Client: The target is a bacterial DUF2218 domain-containing protein, and the binder is an antibody Fv. Both sequences are below.

Target sequence: MPTSTAAVATDRGGRYIKQLCSHFSKKAESVYDESSGHTVFEFGEARMTATDTELRLEVSAADEPLLGRVEYVVADHLERFAARDGLTVEWRRDT

Starting design, HC then LC: VH: QVQLVQSGAEVKKPGSSVKVSCKASGYNFGDSSLHWVRQAPGQGLEWIGYIDLWADETEYNQKFKDKATITADESTNTAYMELSSLRSEDTAVYYCARFFRNRYYWGQGTLVTVSS VL: DIQMTQSPSTLSASVGDRVTITCSASSSVKYVHWYQQKPGKAPKLLIYTTSKLASGVPARFSGSGSGTEFTLTISSLQPDDFATYYCHQEGEEDSTFGQGTKVEVK

The two are predicted to dock like this:
């Protein structure tokens, strides 16, 4: 199953997990706690974990085109929510 | 290639309405957001609002909340902004813009002129 | 909402001049973006995230700043640089631009 990961430097990871999961729950099953989140889309899924210094994102999907869609949806929303912090998401796919 | 192509210039009378379109291509329109910004002659840029196509939700600058209505049609990859009760001070160029990687990518603009 | 105030509003300069434009935010922001706009054209991104040049932007443009004070600098003004410049901040529920700085030929 194709997967992709990103590590985003931030001390506000828990806040962003809440924003992402709350927003995605309008069309997807999405749950979170203080430092983790999980969203299941029709086209794939995303797992989010936060430490004091990092928000880690792991996304997966059935094929590479669908993986690209999950990457896009997650990154676009995070970057918009975190625009004031200037965050960008750089995905790394498994080789 | 990402493109935003807007409808053509409009000349309108005070009190009427106008609907500006913005057709998007080259990205997943339904998974993202699209913004509207205006610029009156000789003035700066004013953010009007956006539509989040994932959630089908809109947010507006308070100034424009009773003036603008933002909608979209995902089947044609087209966003719309309707302006109501037009006044001469609504004369401006109206831009649609995609927010991506902390910055806007702009359509070519649509001039709306409101005059008697 | 965060207000963005640019200084000066208009700047007269000659080719070869060093031009400095400032942007002041009403409260602290982490980053600003800078756009160049010529008459009849859409704004063009110059600098994003305070100091990073957009693709194809000449090295004579630079940005700096933090907190509430940000600067766009053109090290040696060229004929193509006579335009209006806007700073911009983006948040989830607001997006505000400075009022613009017109750089015009002296």
């Amino acid at each position: 199953m194709p997967t992709s990961t990103a590590a985003v430097a931030t001390d506000r990871g828990g806040r962003y997990i809440k924003q992402l999961c709350s927003h995605f729950s309008k069309k997807a099953e999405s749950v979170y706690d203080e430092s983790s989140g999980h969203t299941v889309f029709e086209f794939g899924e995303a797992r989010m974990t936060a430490t004091d210094t990092e928000l880690r994102l792991e996304v997966s999907a059935a094929d590479e085109p669908l993986l690209g869609r999950v990457e896009y949806v997650v990154a676009d929303h995070l970057e918009r929510f975190a625009a004031r912090d200037g965050l960008t998401v750089e995905w790394r796919r498994d080789t | 290639q990402v493109q935003l192509v807007q409808s053509g210039a409009e000349v309108k009378k005070p009190g009427s309405s106008v609907k500006v379109s913005c057709k998007a291509s080259g990205y997943n329109f339904g998974d993202s957001s699209l913004h509207w910004v205006r610029q009156a002659p000789g003035q700066g840029l004013e953010w009007i609002g956006y539509i989040d196509l994932w959630a089908d939700e809109t947010e507006y600058n308070q100034k424009f909340k009773d003036k603008a209505t933002i909608t979209a049609d995902e089947s044609t990859n087209t966003a719309y902004m309707e302006l109501s009760s037009l006044r001469s001070e609504d004369t401006a160029v109206y831009y649609c813009a995609r927010f991506f990687r902390n910055r806007y990518y702009w359509g070519q603009g649509t001039l709306v002129t409101v005059s008697s | 909402d965060i207000q963005m105030t640019q200084s000066p509003s208009t700047l007269s300069a000659s080719v070869g001049d060093r031009v400095t434009i400032t942007c002041s935010a009403s409260s602290s922001v982490k980053y600003v973006h800078w756009y160049q706009q010529k008459p009849g054209k859409a704004p063009k991104l110059l600098i994003y995230t305070t100091s990073k040049l957009a693709s194809g932007v000449p090295a004579r443009f630079s940005g700096s700043g933090s907190g509430t004070e940000f600067t766009l600098t053109i090290s040696s003004l060229q004929p193509d640089d006579f335009a209006t410049y806007y700073c911009h901040q983006e948040g989830e529920e607001d997006s505000t631009f400075g009022q613009g700085t017109k750089v015009e030929v002296k």

How does the starting design sit?

Consultant: I'll mark binder residues HC or LC, numbered sequentially along each chain; residues without a chain label are the target's. Structures, contacts and the direction of every change in binding are computed predictions, and no experiment has confirmed them.

In the model, HC does most of the work, lying over target helices and the strand and loops beside them. HC Trp54 in CDR-H2 nestles among His23, Phe24, Lys27, Phe41, Phe43, Val73 and His77, and its backbone hydrogen-bonds to Lys27. Charge pairs surround it: HC Asp31 with Arg69, HC Asp52 with Arg80, HC Glu57 with Lys26. CDR-H3 reaches Tyr72, Arg80 and the loop at Gly86 and Leu87. LC covers the edge, where LC Asp94 pairs with Arg84.

Client: Take LC Val29→Ile in CDR-L1, which adds a little nonpolar bulk. How does it fare?

Consultant: The modelled interface improves, so LC Ile29 is carried forward into the parent. The contacts don't explain why: neither Val nor Ile at this position holds a lasting contact with the target.

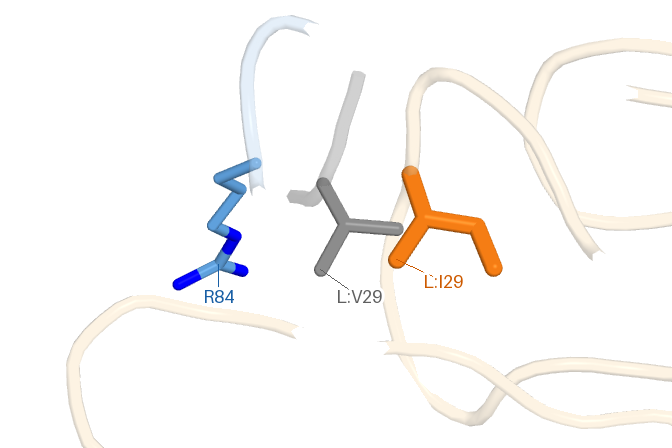
LC Val29→Ile, with the old side chain in gray, the new one in orange and target Arg84 in blue. Throughout, dashed lines are the polar contacts of just the one model drawn; the text goes by what most predictions agree on, which may be fewer bonds.

Client: Next, HC Asp31→Ser + HC Tyr50→Arg + HC Arg98→Pro, one edit in each HC CDR.

Consultant: The modelled interface deteriorates sharply, and the parent stays as it was. There, HC Asp31 forms a salt bridge with Arg69 and rests against Tyr72 and Val73, HC Arg98 hydrogen-bonds to Tyr72, and HC Tyr50 only grazes Arg80. With the edits, the model can't place the binder reliably, so no new contacts can be read. Losing the negative charge opposite Arg69 may contribute, but the edits can't be separated.

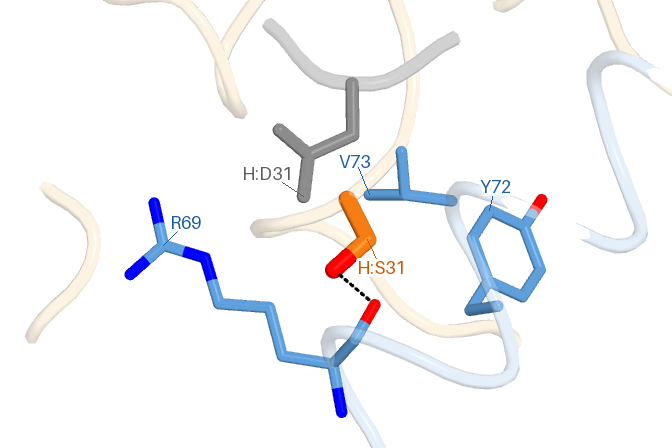
HC Asp31→Ser, shown with target Arg69, Tyr72 and Val73.

Client: What about HC Asp31→Asn + HC Ser32→Arg in CDR-H1, with HC Asn102→Arg in CDR-H3?

Consultant: This variant also deteriorates by a wide margin, and none of it is kept. In the parent, HC Asp31 pairs with Arg69, HC Ser32 hydrogen-bonds to Tyr72 and Asp76, and the side chain of HC Asn102 hydrogen-bonds to the backbone of Leu87. Again the predicted placement is too uncertain to show what replaces them. Asn keeps roughly the size of Asp but not its charge, which may hurt beside Arg69; the two added arginines could matter as much.

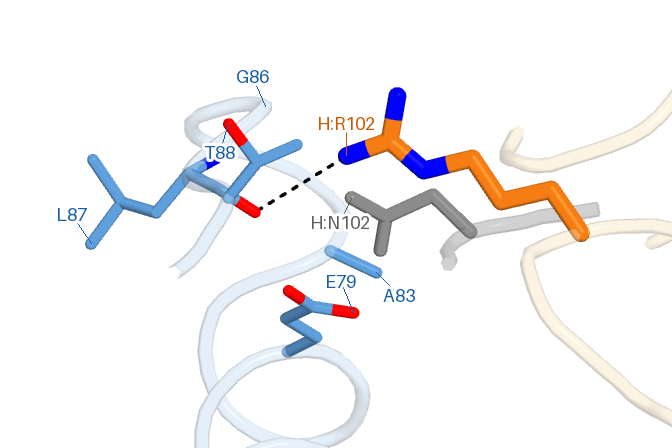
HC Asn102→Arg, shown with target Glu79, Ala83, Gly86, Leu87 and Thr88.

Client: Now HC Trp54→Phe in CDR-H2 + HC Asn102→Leu in CDR-H3 + LC Glu90→Gln in CDR-L3.

Consultant: The modelled interface improves by a large step, and all three edits join the parent. HC Phe54 gives up His23 but keeps Phe24, Lys27, Phe41, Phe43, Val73 and His77, along with the backbone hydrogen bond to Lys27. HC Leu102 trades the bond to Leu87 for contact with Ala83, Gly86 and Thr88. LC Gln90 touches Ala83 and Arg84 only lightly, where LC Glu90 lay against Ala83. A nonpolar side chain of moderate size plausibly suits the surface at position 102, but the gain can't be assigned to any one edit.

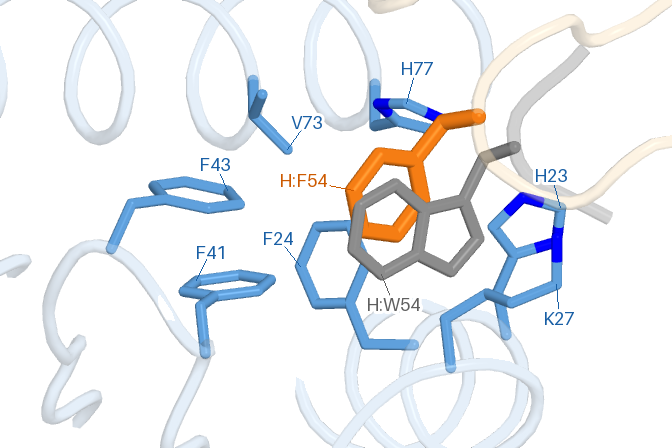
HC Trp54→Phe, shown with target His23, Phe24, Lys27, Phe41, Phe43, Val73 and His77.

Client: How about HC Glu57→Asp in CDR-H2 + HC Arg98→Ile in CDR-H3 + LC Tyr31→Met in CDR-L1?

Consultant: It deteriorates badly, and the parent is unchanged. HC Asp57 keeps the salt bridge with Lys26 but has less contact along that side chain. HC Ile98 loses the hydrogen bond to Tyr72 and finds no stable replacement. LC Tyr31 hydrogen-bonds to the backbone of Ala83 and rests on Ala83 and Gly86; LC Met31 keeps only Gly86. Isoleucine can't replace arginine's polar contact, which is one likely factor among the three edits.

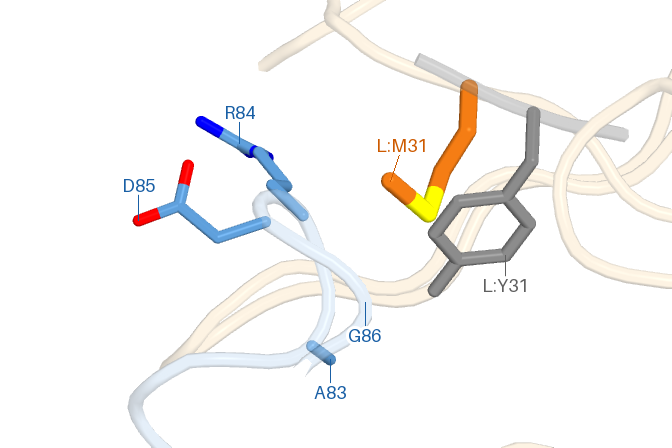
LC Tyr31→Met, shown with target Ala83, Arg84, Asp85 and Gly86.

Client: Then HC Ala55→Val in CDR-H2 + HC Phe100→His in CDR-H3.

Consultant: The modelled interface improves, and both edits are carried forward. HC Val55 keeps the contact with His23 and adds Lys26. HC Phe100 only brushes Tyr72 and Asp76, whereas HC His100 hydrogen-bonds to Asp76. Nearby, HC Phe99 gains Ala83, and the side chain of HC Arg101 hydrogen-bonds to the backbone of Val89. A polar ring beside an acidic residue is a reasonable explanation, though the larger side chain at 55 may share the credit.

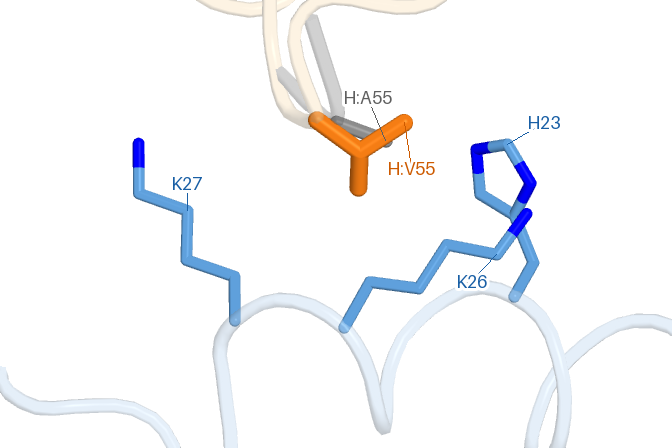
HC Ala55→Val, shown with target His23, Lys26 and Lys27.

Client: And HC Phe99→Trp in CDR-H3 + LC Tyr31→Phe in CDR-L1, which swap one aromatic for another?

Consultant: The modelled interface holds level, so the parent keeps HC Phe99 and LC Tyr31. HC Trp99 stays on Ala83 but leaves Arg80. LC Phe31 loses the hydrogen bond to the backbone of Ala83, yet lies against Arg84, Asp85 and Gly86. Both positions stay aromatic, which may be why little changes overall.

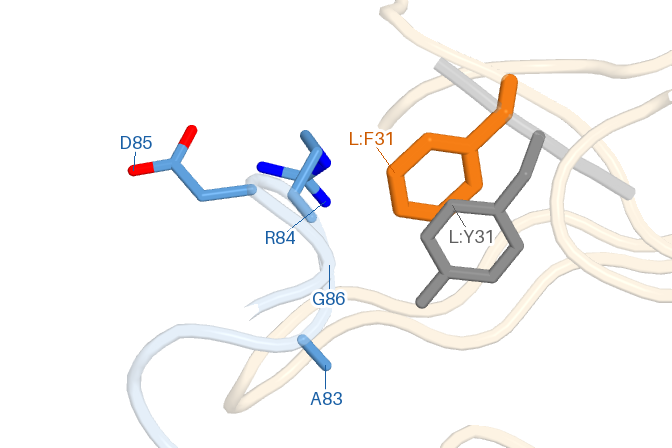
LC Tyr31→Phe, shown with target Ala83, Arg84, Asp85 and Gly86.

Client: What of HC Asp31→Met + HC Phe54→Tyr + HC His100→Met, one in each HC CDR?

Consultant: The modelled interface deteriorates, and the parent stands. HC Met31 still touches Arg69 and Val73 and reaches Phe43, but the salt bridge with Arg69 is gone. HC Tyr54 keeps most of the Phe54 contacts, losing His77. HC Met100 loses the hydrogen bond to Asp76 and meets Tyr72 and Glu79 only in passing. Methionine has neither the charge of Asp nor the polar ring of His, a likely handicap at 31 and 100, though this variant can't divide the blame.

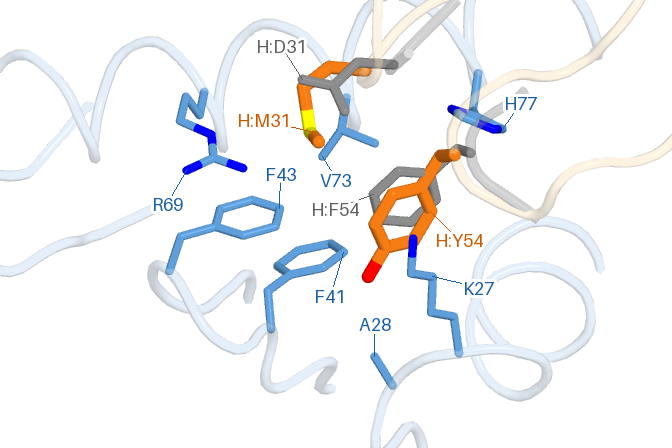
HC Phe54→Tyr and HC Asp31→Met, shown with target Lys27, Ala28, Phe41, Phe43, Arg69, Val73 and His77.

Client: A single edit now: HC Arg101→Tyr in CDR-H3.

Consultant: The modelled interface deteriorates sharply, and HC Arg101 stays. In the parent it forms salt bridges with Glu79 and Glu90, and its side chain hydrogen-bonds to the backbone of Val89. HC Tyr101 merely rests against Glu79. With no other edit involved, the loss belongs to this position, and the likely reason is the missing positive charge between acidic residues.

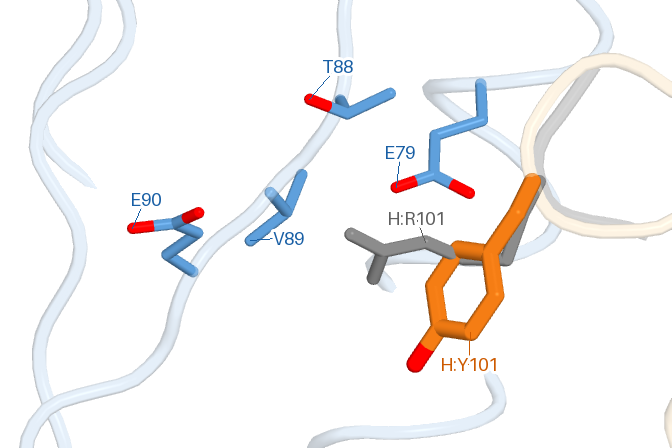
HC Arg101→Tyr, shown with target Glu79, Thr88, Val89 and Glu90.

Client: HC Ser33→Phe in CDR-H1 + HC Phe54→Trp in CDR-H2, the latter restoring the starting residue?

Consultant: That variant is far worse in the predictions, and neither edit is kept. HC Phe33 covers Arg80 and His77, where HC Ser33 touches Arg80 alone. HC Trp54 retains most of its surroundings but not His77. Meanwhile HC Tyr50 loses its hydrogen bond to Arg80, and HC Asp52 loses its salt bridge there. The bulk of Phe33 may disturb these neighbors, but Trp54 changes at the same time, so the cause stays open.

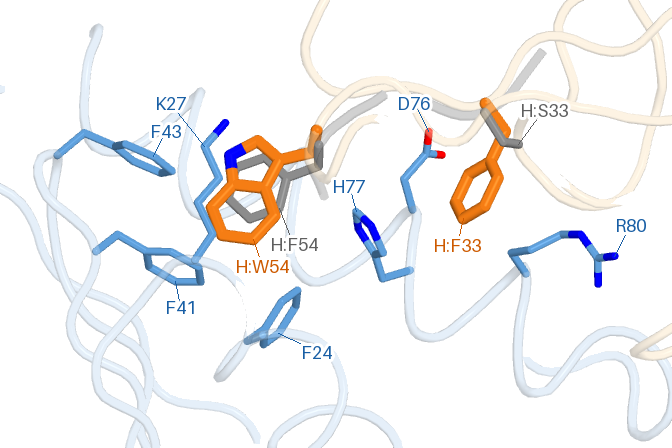
HC Phe54→Trp and HC Ser33→Phe, shown with target Phe24, Lys27, Phe41, Phe43, Asp76, His77 and Arg80.

Client: Next is HC Phe99→Ile in CDR-H3 + LC Lys30→Glu in CDR-L1.

Consultant: The modelled interface deteriorates, leaving the parent in place. HC Phe99 lies on Arg80 and Ala83; HC Ile99 loses both and comes only faintly near Asp76. LC Lys30 forms a salt bridge with Asp85, which LC Glu30 can't do, although it still touches Asp85 and Arg84. Reversing the charge beside an acidic residue is a likely penalty, but the lost aromatic ring may weigh too.

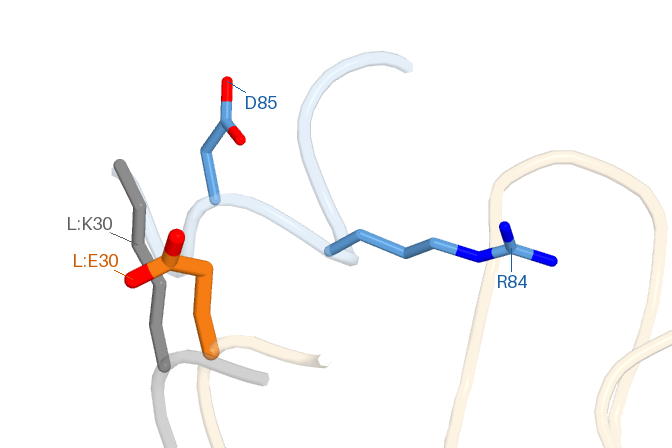
LC Lys30→Glu, shown with target Arg84 and Asp85.

Client: And HC Ser32→Ala + HC Phe54→Pro + HC His100→Phe?

Consultant: A severe deterioration in the model; the parent is retained. HC Pro54 holds on to Val73 and His77 but loses Phe24, Lys27, Phe41 and Phe43, as well as the backbone hydrogen bond to Lys27. HC Ala32 and HC Phe100 both lean on Tyr72, replacing hydrogen bonds to Tyr72 and Asp76 respectively. Proline is smaller than phenylalanine and not aromatic, so it probably fills this site poorly, though the other edits may add to the loss.

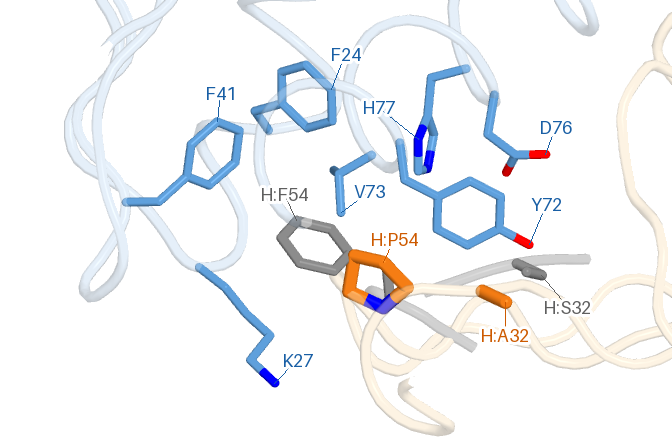
HC Phe54→Pro and HC Ser32→Ala, shown with target Phe24, Lys27, Phe41, Tyr72, Val73, Asp76 and His77.

Client: HC Phe54→Tyr on its own?

Consultant: No real change: the modelled interface is about as good as before, and the parent keeps HC Phe54. HC Tyr54 loses His77, which HC Asp52 now touches, and keeps its other contacts, including the backbone hydrogen bond to Lys27. The site apparently tolerates a hydroxyl on the ring. That makes HC Asp31→Met or HC His100→Met the likelier source of the earlier deterioration with Tyr54.

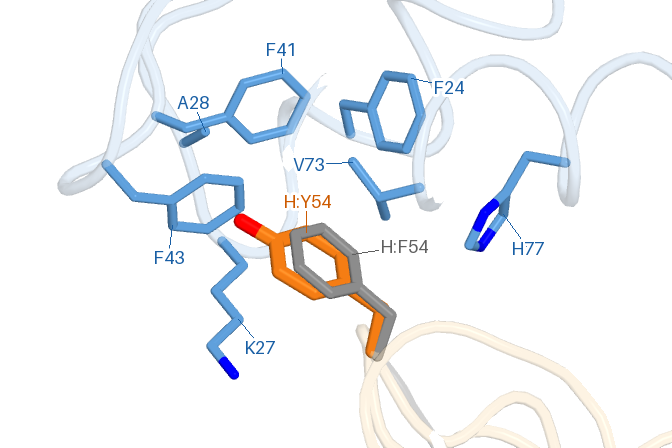
HC Phe54→Tyr, shown with target Phe24, Lys27, Ala28, Phe41, Phe43, Val73 and His77.

Client: HC Asp52→Gln, also alone, in CDR-H2?

Consultant: The modelled interface deteriorates greatly, so HC Asp52 remains. It forms a salt bridge with Arg80 and hydrogen-bonds to His23 and His77; HC Gln52 makes only slight contact with Asp76 and His77. HC Glu57 picks up hydrogen bonds to both histidines, but this doesn't rescue the variant. Gln is uncharged, so the lost pairing with Arg80 is the probable reason.

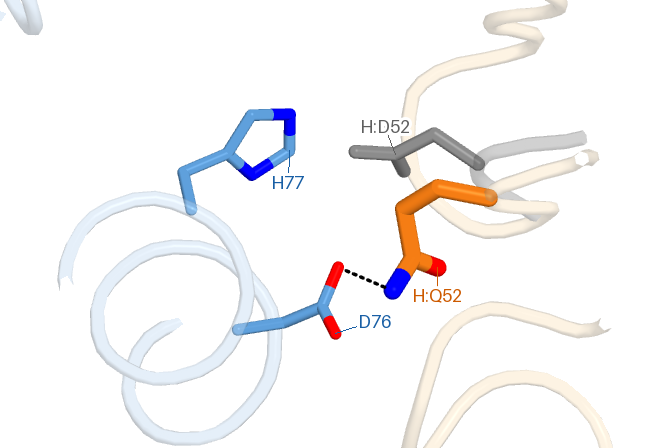
HC Asp52→Gln, with the old binder laid onto the new pose, shown with target Asp76 and His77.

Client: How do HC Asn28→Gln + HC Ser33→Gln in CDR-H1 and HC Leu102→Trp in CDR-H3 do together?

Consultant: Much worse than the parent, which stays unchanged. HC Gln28 still meets Tyr72, and HC Gln33 still meets Arg80. HC Trp102 keeps Gly86 and Thr88 but loses Ala83, while HC Phe99 loses both Arg80 and Ala83. Trp may be too large for position 102, but the variant doesn't isolate it.

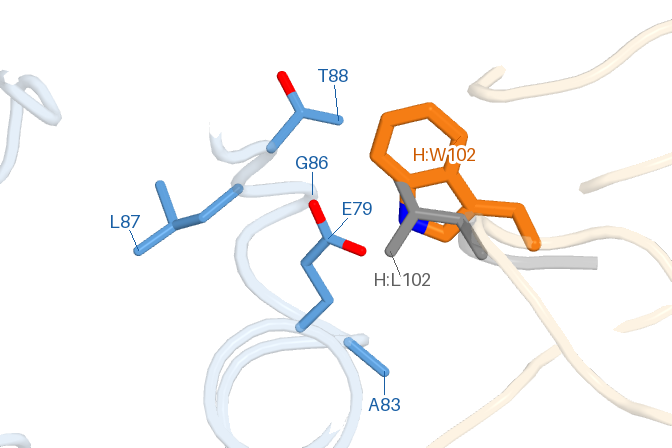
HC Leu102→Trp, shown with target Glu79, Ala83, Gly86, Leu87 and Thr88.

Client: And HC Ser33→Glu in CDR-H1 + LC Glu92→Asn in CDR-L3?

Consultant: The modelled interface deteriorates, and neither edit is adopted. HC Glu33 gains a salt bridge with Arg80 but also sits near Asp76, which carries the same charge. LC Asn92 stays against Phe81 but loses the hydrogen bond to Gln19. HC Asp52 and HC Phe99 also lose contact with Arg80. Repulsion from Asp76 may offset the new salt bridge, with the LC edit a possible contributor.

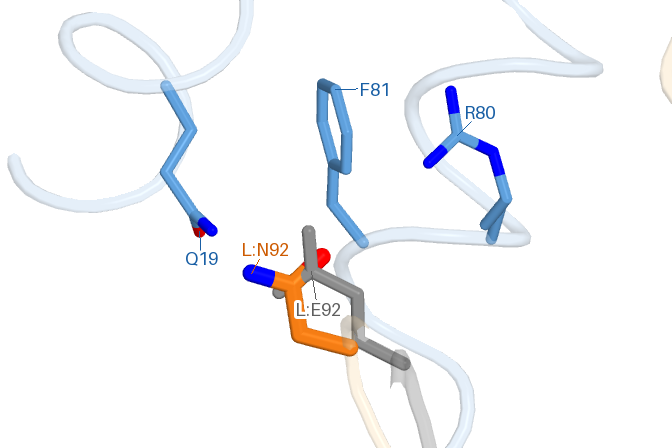
LC Glu92→Asn, shown with target Gln19, Arg80 and Phe81.

Client: Which design is best overall, and what separates it from the start?

Consultant: It is the parent set by HC Ala55→Val + HC Phe100→His. It also carries LC Val29→Ile, HC Trp54→Phe, HC Asn102→Leu and LC Glu90→Gln. Its modelled interface is far better than the starting design's and is predicted with confidence, though real binding remains unknown.

Final design, HC then LC: VH: QVQLVQSGAEVKKPGSSVKVSCKASGYNFGDSSLHWVRQAPGQGLEWIGYIDLFVDETEYNQKFKDKATITADESTNTAYMELSSLRSEDTAVYYCARFHRLRYYWGQGTLVTVSS VL: DIQMTQSPSTLSASVGDRVTITCSASSSIKYVHWYQQKPGKAPKLLIYTTSKLASGVPARFSGSGSGTEFTLTISSLQPDDFATYYCHQQGEEDSTFGQGTKVEVK

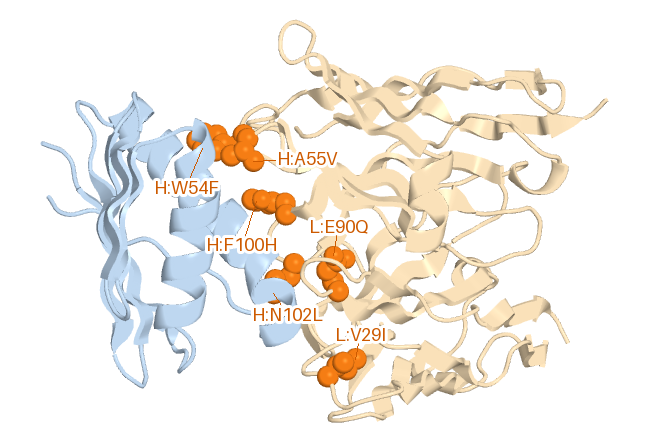
The whole final complex, with the target in pale blue, the binder in pale orange, and side chains that differ from the start as orange spheres.

Client: So what does this target want from a binder?

Consultant: The predictions favor charges matched to the target's. The clearest cases, each tested alone, are HC Asp52 facing Arg80 and HC Arg101 facing Glu79 and Glu90: keep the first negative and the second positive. HC Asp31 opposite Arg69 likely belongs with them, since every uncharged replacement appears in a losing variant, always alongside other edits. LC Lys30 beside Asp85 also looks worth keeping positive, with the same doubt.

At HC 54, they favor an aromatic side chain among Phe24, Lys27, Phe41, Phe43 and Val73. Phe and Tyr are equivalent there, Trp is unresolved, and Pro is best avoided. HC 99 and LC 31 also seem to prefer aromatics. At HC 102, Leu fits the best design, while Arg and Trp appear only in losing variants. Val at HC 55 and His at HC 100 arrive together in an improvement, so their shares are unknown.

Keep HC Arg98 for its hydrogen bond to Tyr72, and be wary of enlarging HC Ser33: Phe, Gln and Glu all accompany losses, though never alone. Above all, avoid removing a charge that already has a partner, placing like charges together, or judging an edit by one new contact while its neighbors lose theirs.